# Fitting a nanobody to a helix and a strand edge

How do you grip a surface that is greasy in one place and charged right next door? That is the problem posed by this site on the UPF0212 protein Mlab_0931 from Methanocorpusculum labreanum. A helix offers nonpolar patches, while the neighboring strand offers backbone groups and acidic side chains, which give up water reluctantly. All the structures and binding outcomes here come from computational prediction, and none is measured.

The target sequence is: MSDYRVTLEAGWTVKDVESVQDAIGIAVSEAGKRLHPSAKFVDVDVMNMPCPYCGKEINTALVIARTGLVGLLLSMKVFKAENPEHAVHIAKSVIGRALRDVSLSTYSVELIEGDEIAE

Our starting nanobody is: EVQLVESGGGVVQPGGSLRLSCAASGFNIMFSAMYWYRQAAGIERELIASIDFGGTTNYVDSVKGRFTISRDNSENTMYLQMNSLRAEDTGLYYCAKGRSALGGEDPGPEDMNYWGQGTLVTVSS

Here is the predicted structure of the unmutated complex.
């Protein structure tokens, strides 16, 4: 069994916003508030992507008709998982329970040094 | 590929000023929790200043009123203005990005996912 850091990507919808900057701020704050009661150990970060025209990093966010869509990265440690797929299942279950109507997909799974020292 | 590059360190007399820079690439500092740490020889890194994605700043008591953290979002660069420098301010200064954009209470080095290389500040007569 090993420990993993699982990162999921989430599409976050924000209503009644005028700018990408406001949409991102609201998305991060809402995600934090919804995670706080039961899953405050989940880290919330803003997803970035390279601009297809210049290659510089831009936020994964847009606003159309006062509706914002913001890409977030949600990460947590999963302890004593059997394998990476098991770690992802646990993370999706924990985060999905707190964020029921939010679509989640796997962004990355990283092994956190071996957790078991056998004799 | 996230990178943080500090600059602006140097040798300065007590009472002098320095401005440190932390140039970021691979993410937007505007929506991150960003931190300055310092490390004197033989001791652990200590948090000295933070700025969250909402622009709220915090300082350790020993630098309050002398140091000012700020950022220029158009240059994707964070700054530390250090005034009234003292000999005990000597050390290696690091910038860091928090794993969470929201920051946290009393974040430690383990709460950072990226670090710069450090820039040396020496305060001596």
């Amino acid at each position: 069994m090993s420990d993993y850091r699982v990162t999921l990507e989430a599409g976050w919808t924000v209503k009644d916003v005028e700018s990408v900057q406001d949409a991102i701020g609201i998305a991060v704050s809402e995600a934090g508030k919804r995670l706080h009661p039961s899953a405050k150990f989940v880290d919330v970060d803003v997803m970035n992507m390279p601009c297809p025209y210049c290659g510089k990093e831009i936020n994964t966010a847009l606003v159309i008709a006062r509706t914002g869509l913001v890409g977030l990265l949600l990460s947590m440690k999963v302890f004593k998982a059997e394998n990476p797929e098991h770690a992802v299942h646990i993370a999706k279950s924990v985060i999905g329970r707190a964020l029921r109507d939010v679509s989640l997909s796997t962004y990355s799974v990283e092994l956190i040094e071996g957790d078991e020292i056998a004799e | 590929e996230v990178q943080l590059v500090e600059s602006g360190g140097g040798v300065v007399q007590p009472g002098g000023s320095l401005r440190l820079s932390c140039a970021a690439s691979g993410f937007n500092i505007m929506f991150s929790a960003m931190y300055w740490y310092r490390q004197a020889a033989g001791i652990e890194r200590e948090l000295i200043a933070s700025i969250d994605f909402g622009g709220t700043t915090n300082y350790v008591d020993s630098v309050k009123g002398r140091f000012t953290i700020s950022r220029d979002n158009s240059e994707n660069t964070m700054y530390l203005q250090m005034n009234s420098l003292r000999a005990e301010d000597t050390g290696l200064y690091y910038c860091a990005k928090g794993r969470s954009a929201l920051g946290g209470e009393d974040p430690g080095p383990e709460d950072m996912n990226y670090w710069g290389q450090g820039t040396l500040v020496t305060v001596s007569s």

Numbering runs sequentially along each chain, without any antibody scheme. At the start, binder M30 and F31 in CDR1, F53 in CDR2 and L102 in CDR3 lie against the helix. Binder A101 pairs backbone to backbone with target V44, binder K97 forms a salt bridge with target D45, and binder N28 hydrogen-bonds to target N59.

Every change is made in the binder, and each mutant is compared with the best design so far, which we call the parent sequence.

## 1. M30H and F31W

With M30H and F31W present, the predicted hold on the target stays about the same. H30 gives up methionine's contact with target Q21. W31 keeps target Q21 and I24, reaches G25 and V46, and hydrogen-bonds to N59. Gains and losses may cancel, and we keep the starting sequence.

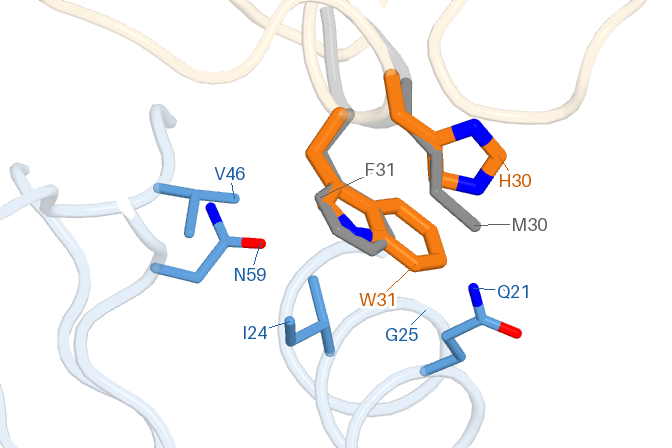
M30H and F31W are shown with target Q21, I24, G25, V46 and N59, with old side chains gray, new ones orange and target residues blue. Only one of the repeated predictions is pictured each time, with dashes for its possible hydrogen bonds; a bond that most other predictions lack is treated as absent in the text.

## 2. F27T

Here F27T keeps predicted binding steady. The phenylalanine only grazes target N48 and E57, and the threonine just brushes N48, so the ring probably contributes little to the interface. The change is not kept.

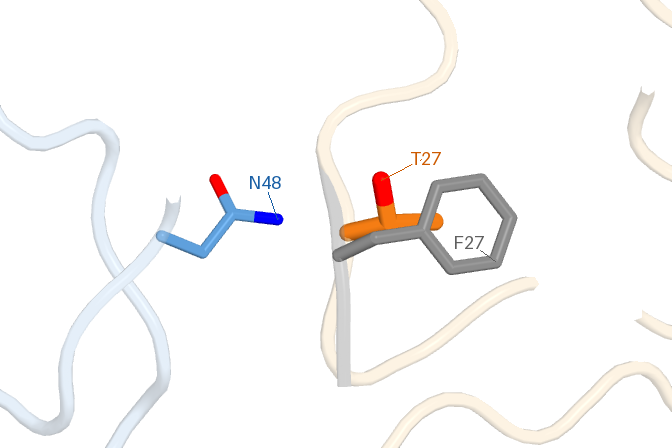
F27T is shown with target N48.

## 3. N28R

N28R is probably a neutral change, by prediction. Arginine trades the hydrogen bond to target N59 for contact with target N48, E57 and I58. That looks like an even exchange, and the parent sequence stands.

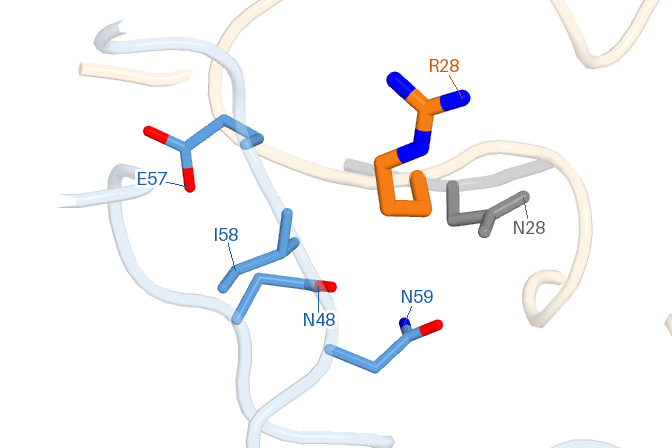
N28R is shown with target N48, E57, I58 and N59.

## 4. N28Y

N28Y appears to have little effect on modelled binding. Tyrosine lies against target E57, I58 and N59, and hydrogen-bonds to the E57 backbone instead of to N59. Again, a larger side chain touches more surface with no evident benefit, so we leave it behind.

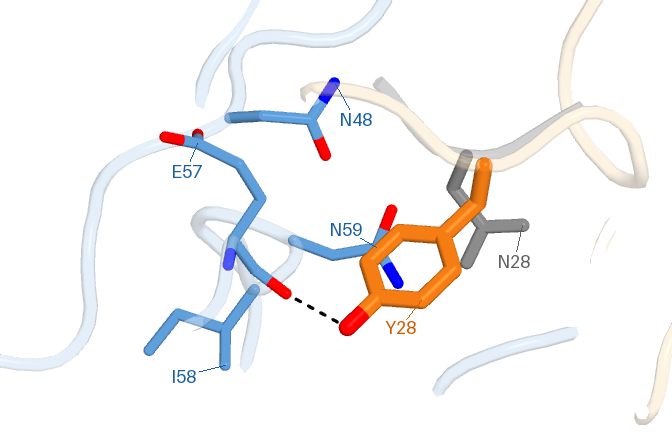
N28Y is shown with target N48, E57, I58 and N59.

## 5. F27I and A101W

With F27I and A101W in place, the binder's hold is predicted to loosen sharply. The mutant cannot be placed reliably on the target, so we have no new contacts to read. Since A101 pairs with the backbone of target V44, tryptophan may be too bulky there, though we cannot separate its effect from that of F27I. Both are dropped.

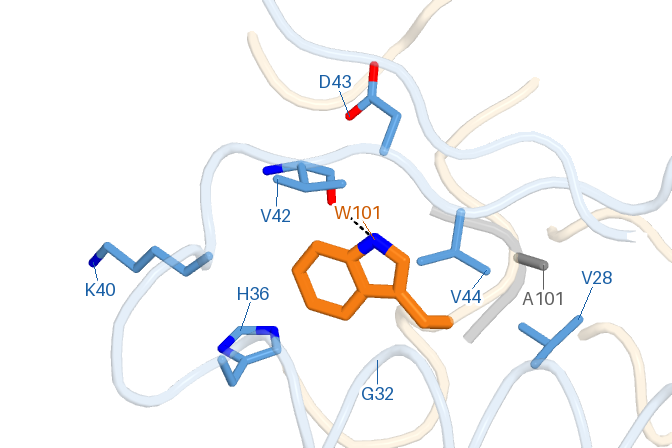
A101W is shown with target V28, G32, V42, D43 and V44, with the old binder laid onto the new pose.

## 6. G26R and F53I

Here G26R and F53I leave computed binding about level. Where glycine barely reaches the target, R26 makes a salt bridge with target E57. Meanwhile, the packing of F53 against target G25 and V28 gives way to a light touch on I24 and V28. One change may offset the other, and neither is kept.

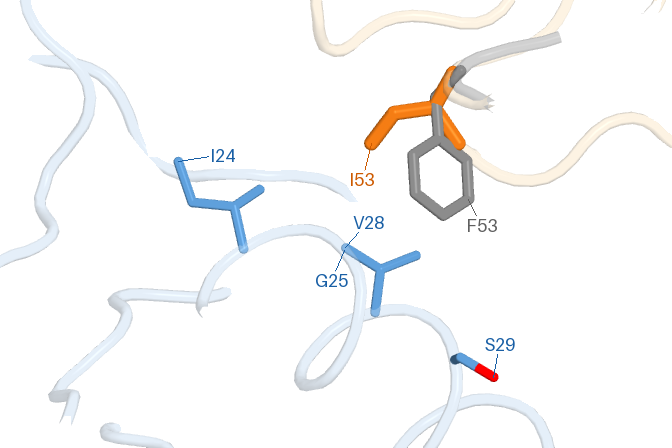
F53I is shown with target I24, G25, V28 and S29.

## 7. M30Y and R99K

M30Y with R99K probably makes a far worse binder, according to the prediction. No trustworthy arrangement of the complex emerges. In the parent sequence, M30 touches target Q21, and R99 lies against target D43 and R5 despite sharing the latter's charge. Lysine may be a poor substitute for arginine's flat guanidinium group, but either change could be responsible, and we discard both.

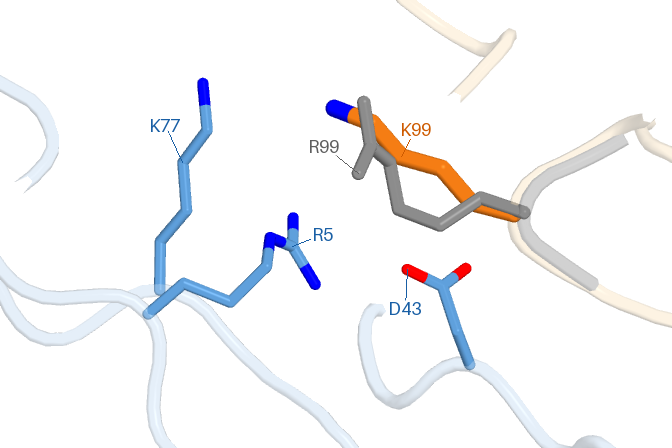
R99K is shown with target R5, D43 and K77.

## 8. G26K

G26K appears to make little difference to predicted binding. Like glycine, lysine only skims target N48 and E57. A positive charge here evidently does not guarantee a salt bridge, and our parent sequence is still the starting one.

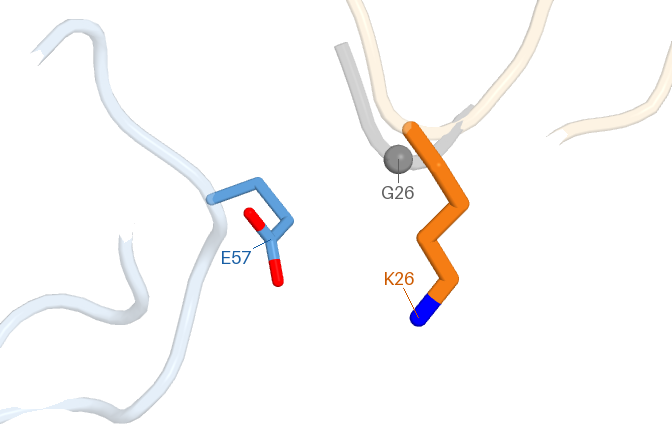
G26K is shown with target E57.

## 9. G104R

Provided G104R is present, the binder's hold is predicted to tighten. Glycine has no lasting contact with the target. Arginine forms a salt bridge with target D43, rests against F41 and hydrogen-bonds to the backbone of K40 and F41. Its long reach and charged, hydrogen-donating tip seem well matched to an acid beside exposed carbonyls. This mutant becomes the parent sequence.

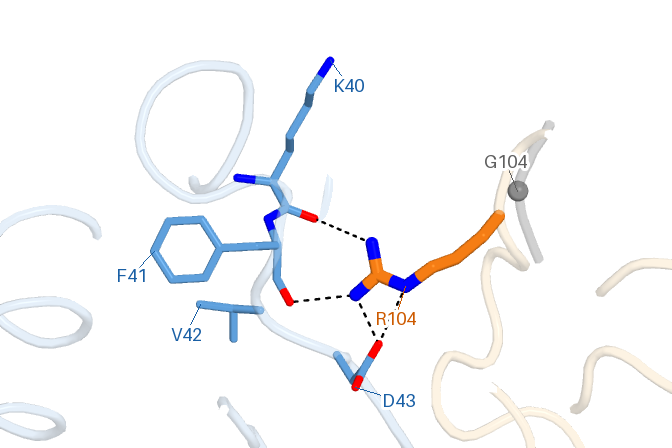
G104R is shown with target K40, F41, V42 and D43.

## 10. R104P

Here R104P lowers predicted binding. Proline, short and unable to donate a hydrogen bond, loses arginine's contacts with target K40, F41 and D43. New hydrogen bonds elsewhere, including one from binder S100 to target V44, apparently fail to compensate. R104 stays.

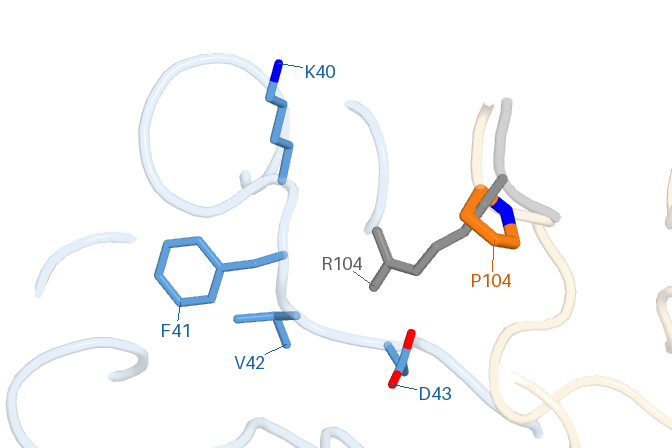
R104P is shown with target K40, F41, V42 and D43.

## 11. R104P and N113D

For R104P together with N113D, the forecast is a worse binder. The arginine's contacts vanish again, and D113 puts a negative charge near target D45, which asparagine only brushes. Repulsion is plausible, but proline alone is already unfavorable, so we cannot assign aspartate a cost. Neither change is kept.

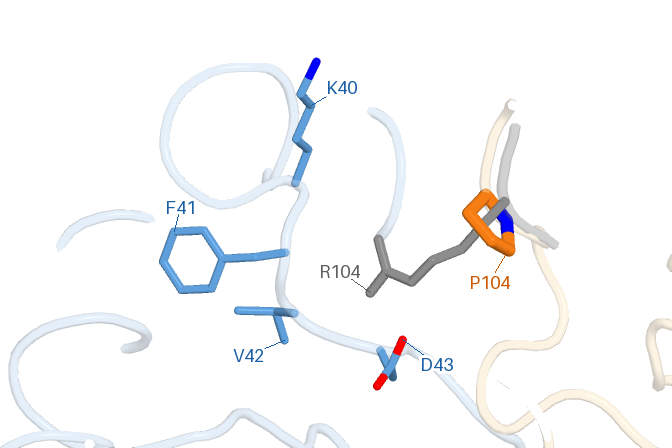
R104P is shown with target K40, F41, V42 and D43.

## 12. L102F and N113S

L102F and N113S together appear to improve modelled binding slightly. In the parent sequence, leucine touches target V28, whereas phenylalanine spans V28, G32 and V44, bridging helix and strand. S113 loses a faint contact with target D45. The ring is the tempting explanation, but this mutant alone cannot divide the credit. Both changes join G104R in the parent sequence.

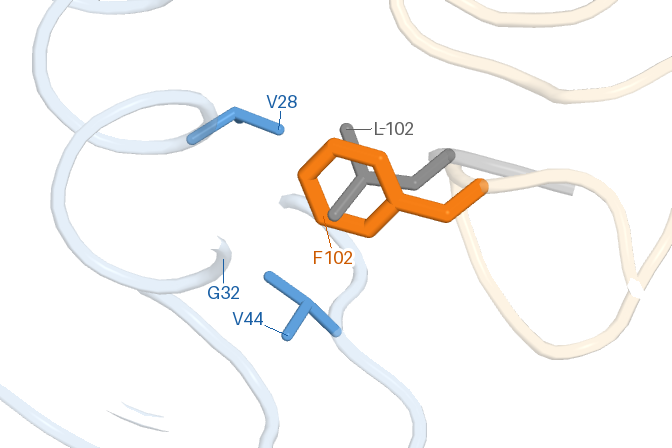
L102F is shown with target V28, G32 and V44.

## 13. F31Q and R104I

Once F31Q and R104I are present, the hold is expected to loosen greatly. F31 covers target Q21, I24, G25 and V46. Glutamine keeps I24 and hydrogen-bonds to the backbone of Q21 and G25, but loses V46. I104 barely reaches target D43, and the salt bridge is gone. Both losses probably matter, and we keep the parent sequence.

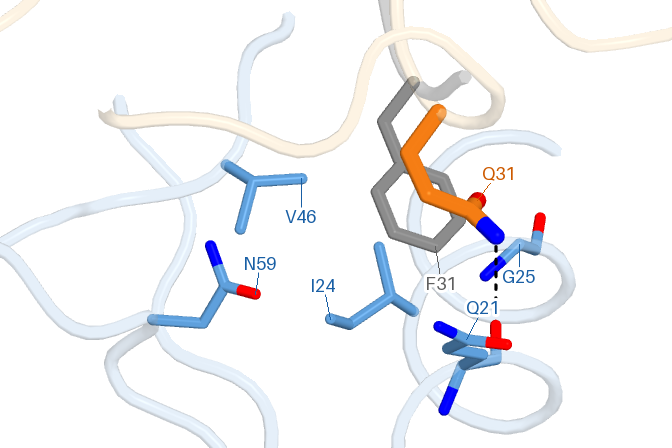
F31Q is shown with target Q21, I24, G25, V46 and N59.

## 14. F53Q

Here F53Q lowers predicted binding steeply. The ring lies across target G25, V28 and S29, while glutamine finds no stable contact, and the binder's hydrogen bonds from N28 and S100 also disappear. Target G25 has no side chain, so it probably leaves a shallow patch that suits a nonpolar face better than a flexible amide. F53 stays.

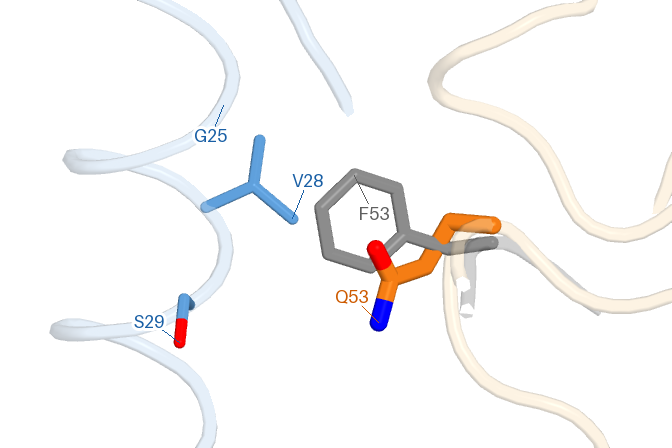
F53Q is shown with target G25, V28 and S29.

## 15. F102L and R104L

F102L with R104L is computed to be a worse binder. L102 retains target V28 but loses G32 and V44, and L104 replaces none of arginine's polar contacts. Packing and charge pairing fall away together, so we cannot tell their shares from this mutant. We keep neither change.

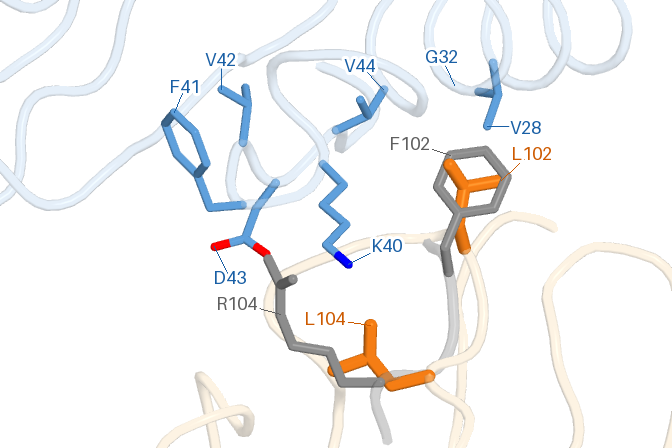
F102L and R104L are shown with target V28, G32, K40, F41, D43 and V44.

## 16. M30Y and F31T

M30Y and F31T appear to impair predicted binding severely. Y30 still touches target Q21. T31 keeps target I24 and V46 and hydrogen-bonds to N59, but loses Q21 and G25. Farther away, binder R104 loses its salt bridge. Removing the ring at 31 is a plausible cause, yet both mutants carrying M30Y fare badly, so tyrosine remains a suspect. Both changes are discarded.

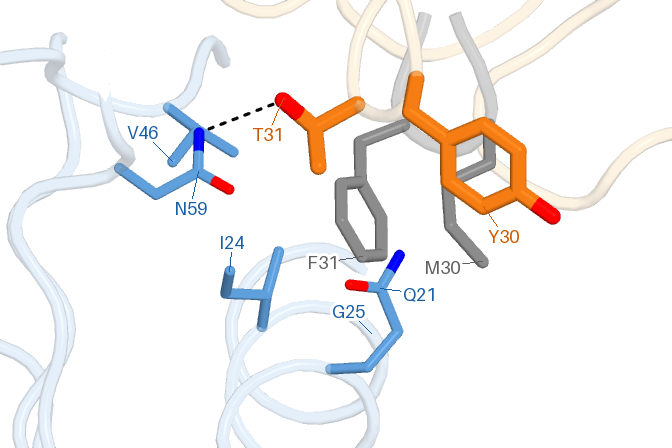
M30Y and F31T are shown with target Q21, I24, G25, V46 and N59.

## 17. R104L

With R104L alone, the modelled hold loosens. Leucine makes no steady contact where arginine engages target K40, F41 and D43. Glycine, proline and leucine all fall short here, which suggests that charge and hydrogen bonding matter more than simply filling space. We retain arginine.

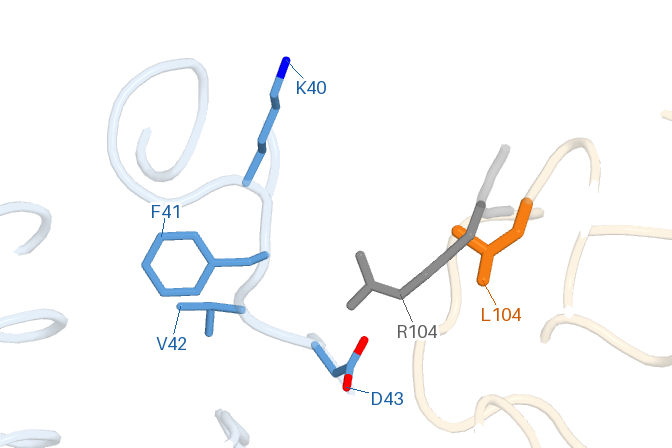
R104L is shown with target K40, F41, V42 and D43.

## 18. F102L

Here F102L lowers expected binding. Leucine again touches target V28 without reaching G32 or V44, and binder S100 loses its hydrogen bond to target V44. Because binder S113 is still present, this comparison isolates position 102 and supports the ring as the source of the gain in mutant 12. F102 stays.

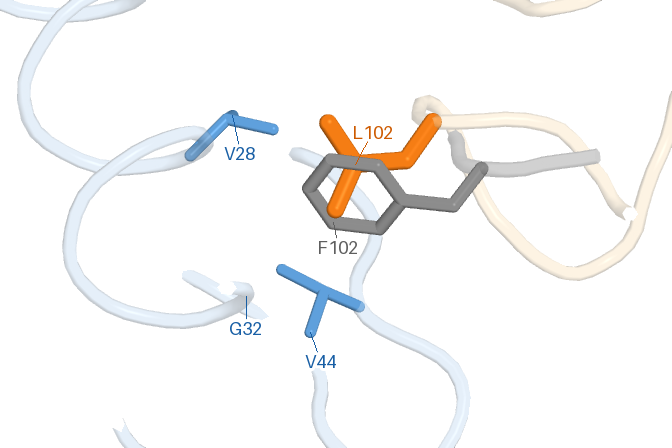
F102L is shown with target V28, G32 and V44.

## 19. N28T

N28T probably gives a better binder, by prediction. Threonine hydrogen-bonds to target N59 just as asparagine does, while a bond from the backbone of binder G26 to target N48 is lost. The contacts do not explain the improvement. We carry N28T forward.

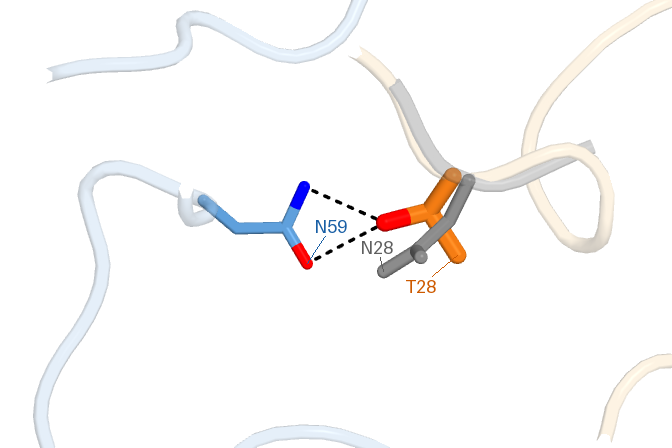
N28T is shown with target N59.

## What this target wants

The best design carries N28T, L102F, G104R and N113S. It is predicted to bind far better than the starting nanobody, and its interface is modelled with confidence.

Its sequence is: EVQLVESGGGVVQPGGSLRLSCAASGFTIMFSAMYWYRQAAGIERELIASIDFGGTTNYVDSVKGRFTISRDNSENTMYLQMNSLRAEDTGLYYCAKGRSAFGREDPGPEDMSYWGQGTLVTVSS

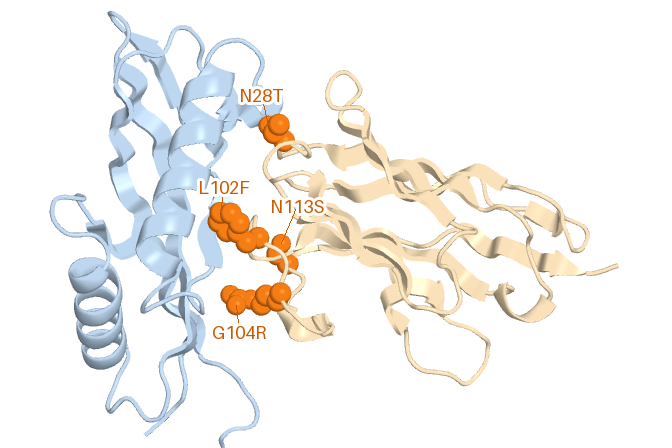
The whole final complex is shown with the target pale blue, the binder pale orange and the side chains that differ from the start as orange spheres.

Along the target's helix, the predictions favor aromatic side chains at binder positions 31, 53 and 102, where phenylalanines cover the surface around target I24, G25, V28 and G32. Tryptophan at 31 and isoleucine at 53 seem tolerated, though each appears only alongside another change. Nearby, binder M30 rests on target Q21, and threonine is the preferred side chain among those tried at 28, where it hydrogen-bonds to target N59.

Along the strand and its adjoining loop, the predictions favor polar partners. Binder S100 and A101 hydrogen-bond to the backbone of target V44, and binder K97 pairs with target D45. The clearest preference is for arginine at 104, which engages both target D43 and the backbone of F41.

The predictions argue against glutamine at binder position 53, leucine at 102, and short or nonpolar residues at 104. Polar replacements at 31, along with F27I, M30Y, R99K, A101W and N113D, call for caution, though that evidence comes only from paired changes. Extra bulk or positive charge at 26 and 28 brings no clear gain. The favored binder lays rings on the helix, pairs its backbone with the strand, and meets the strand's acids with long, positively charged side chains.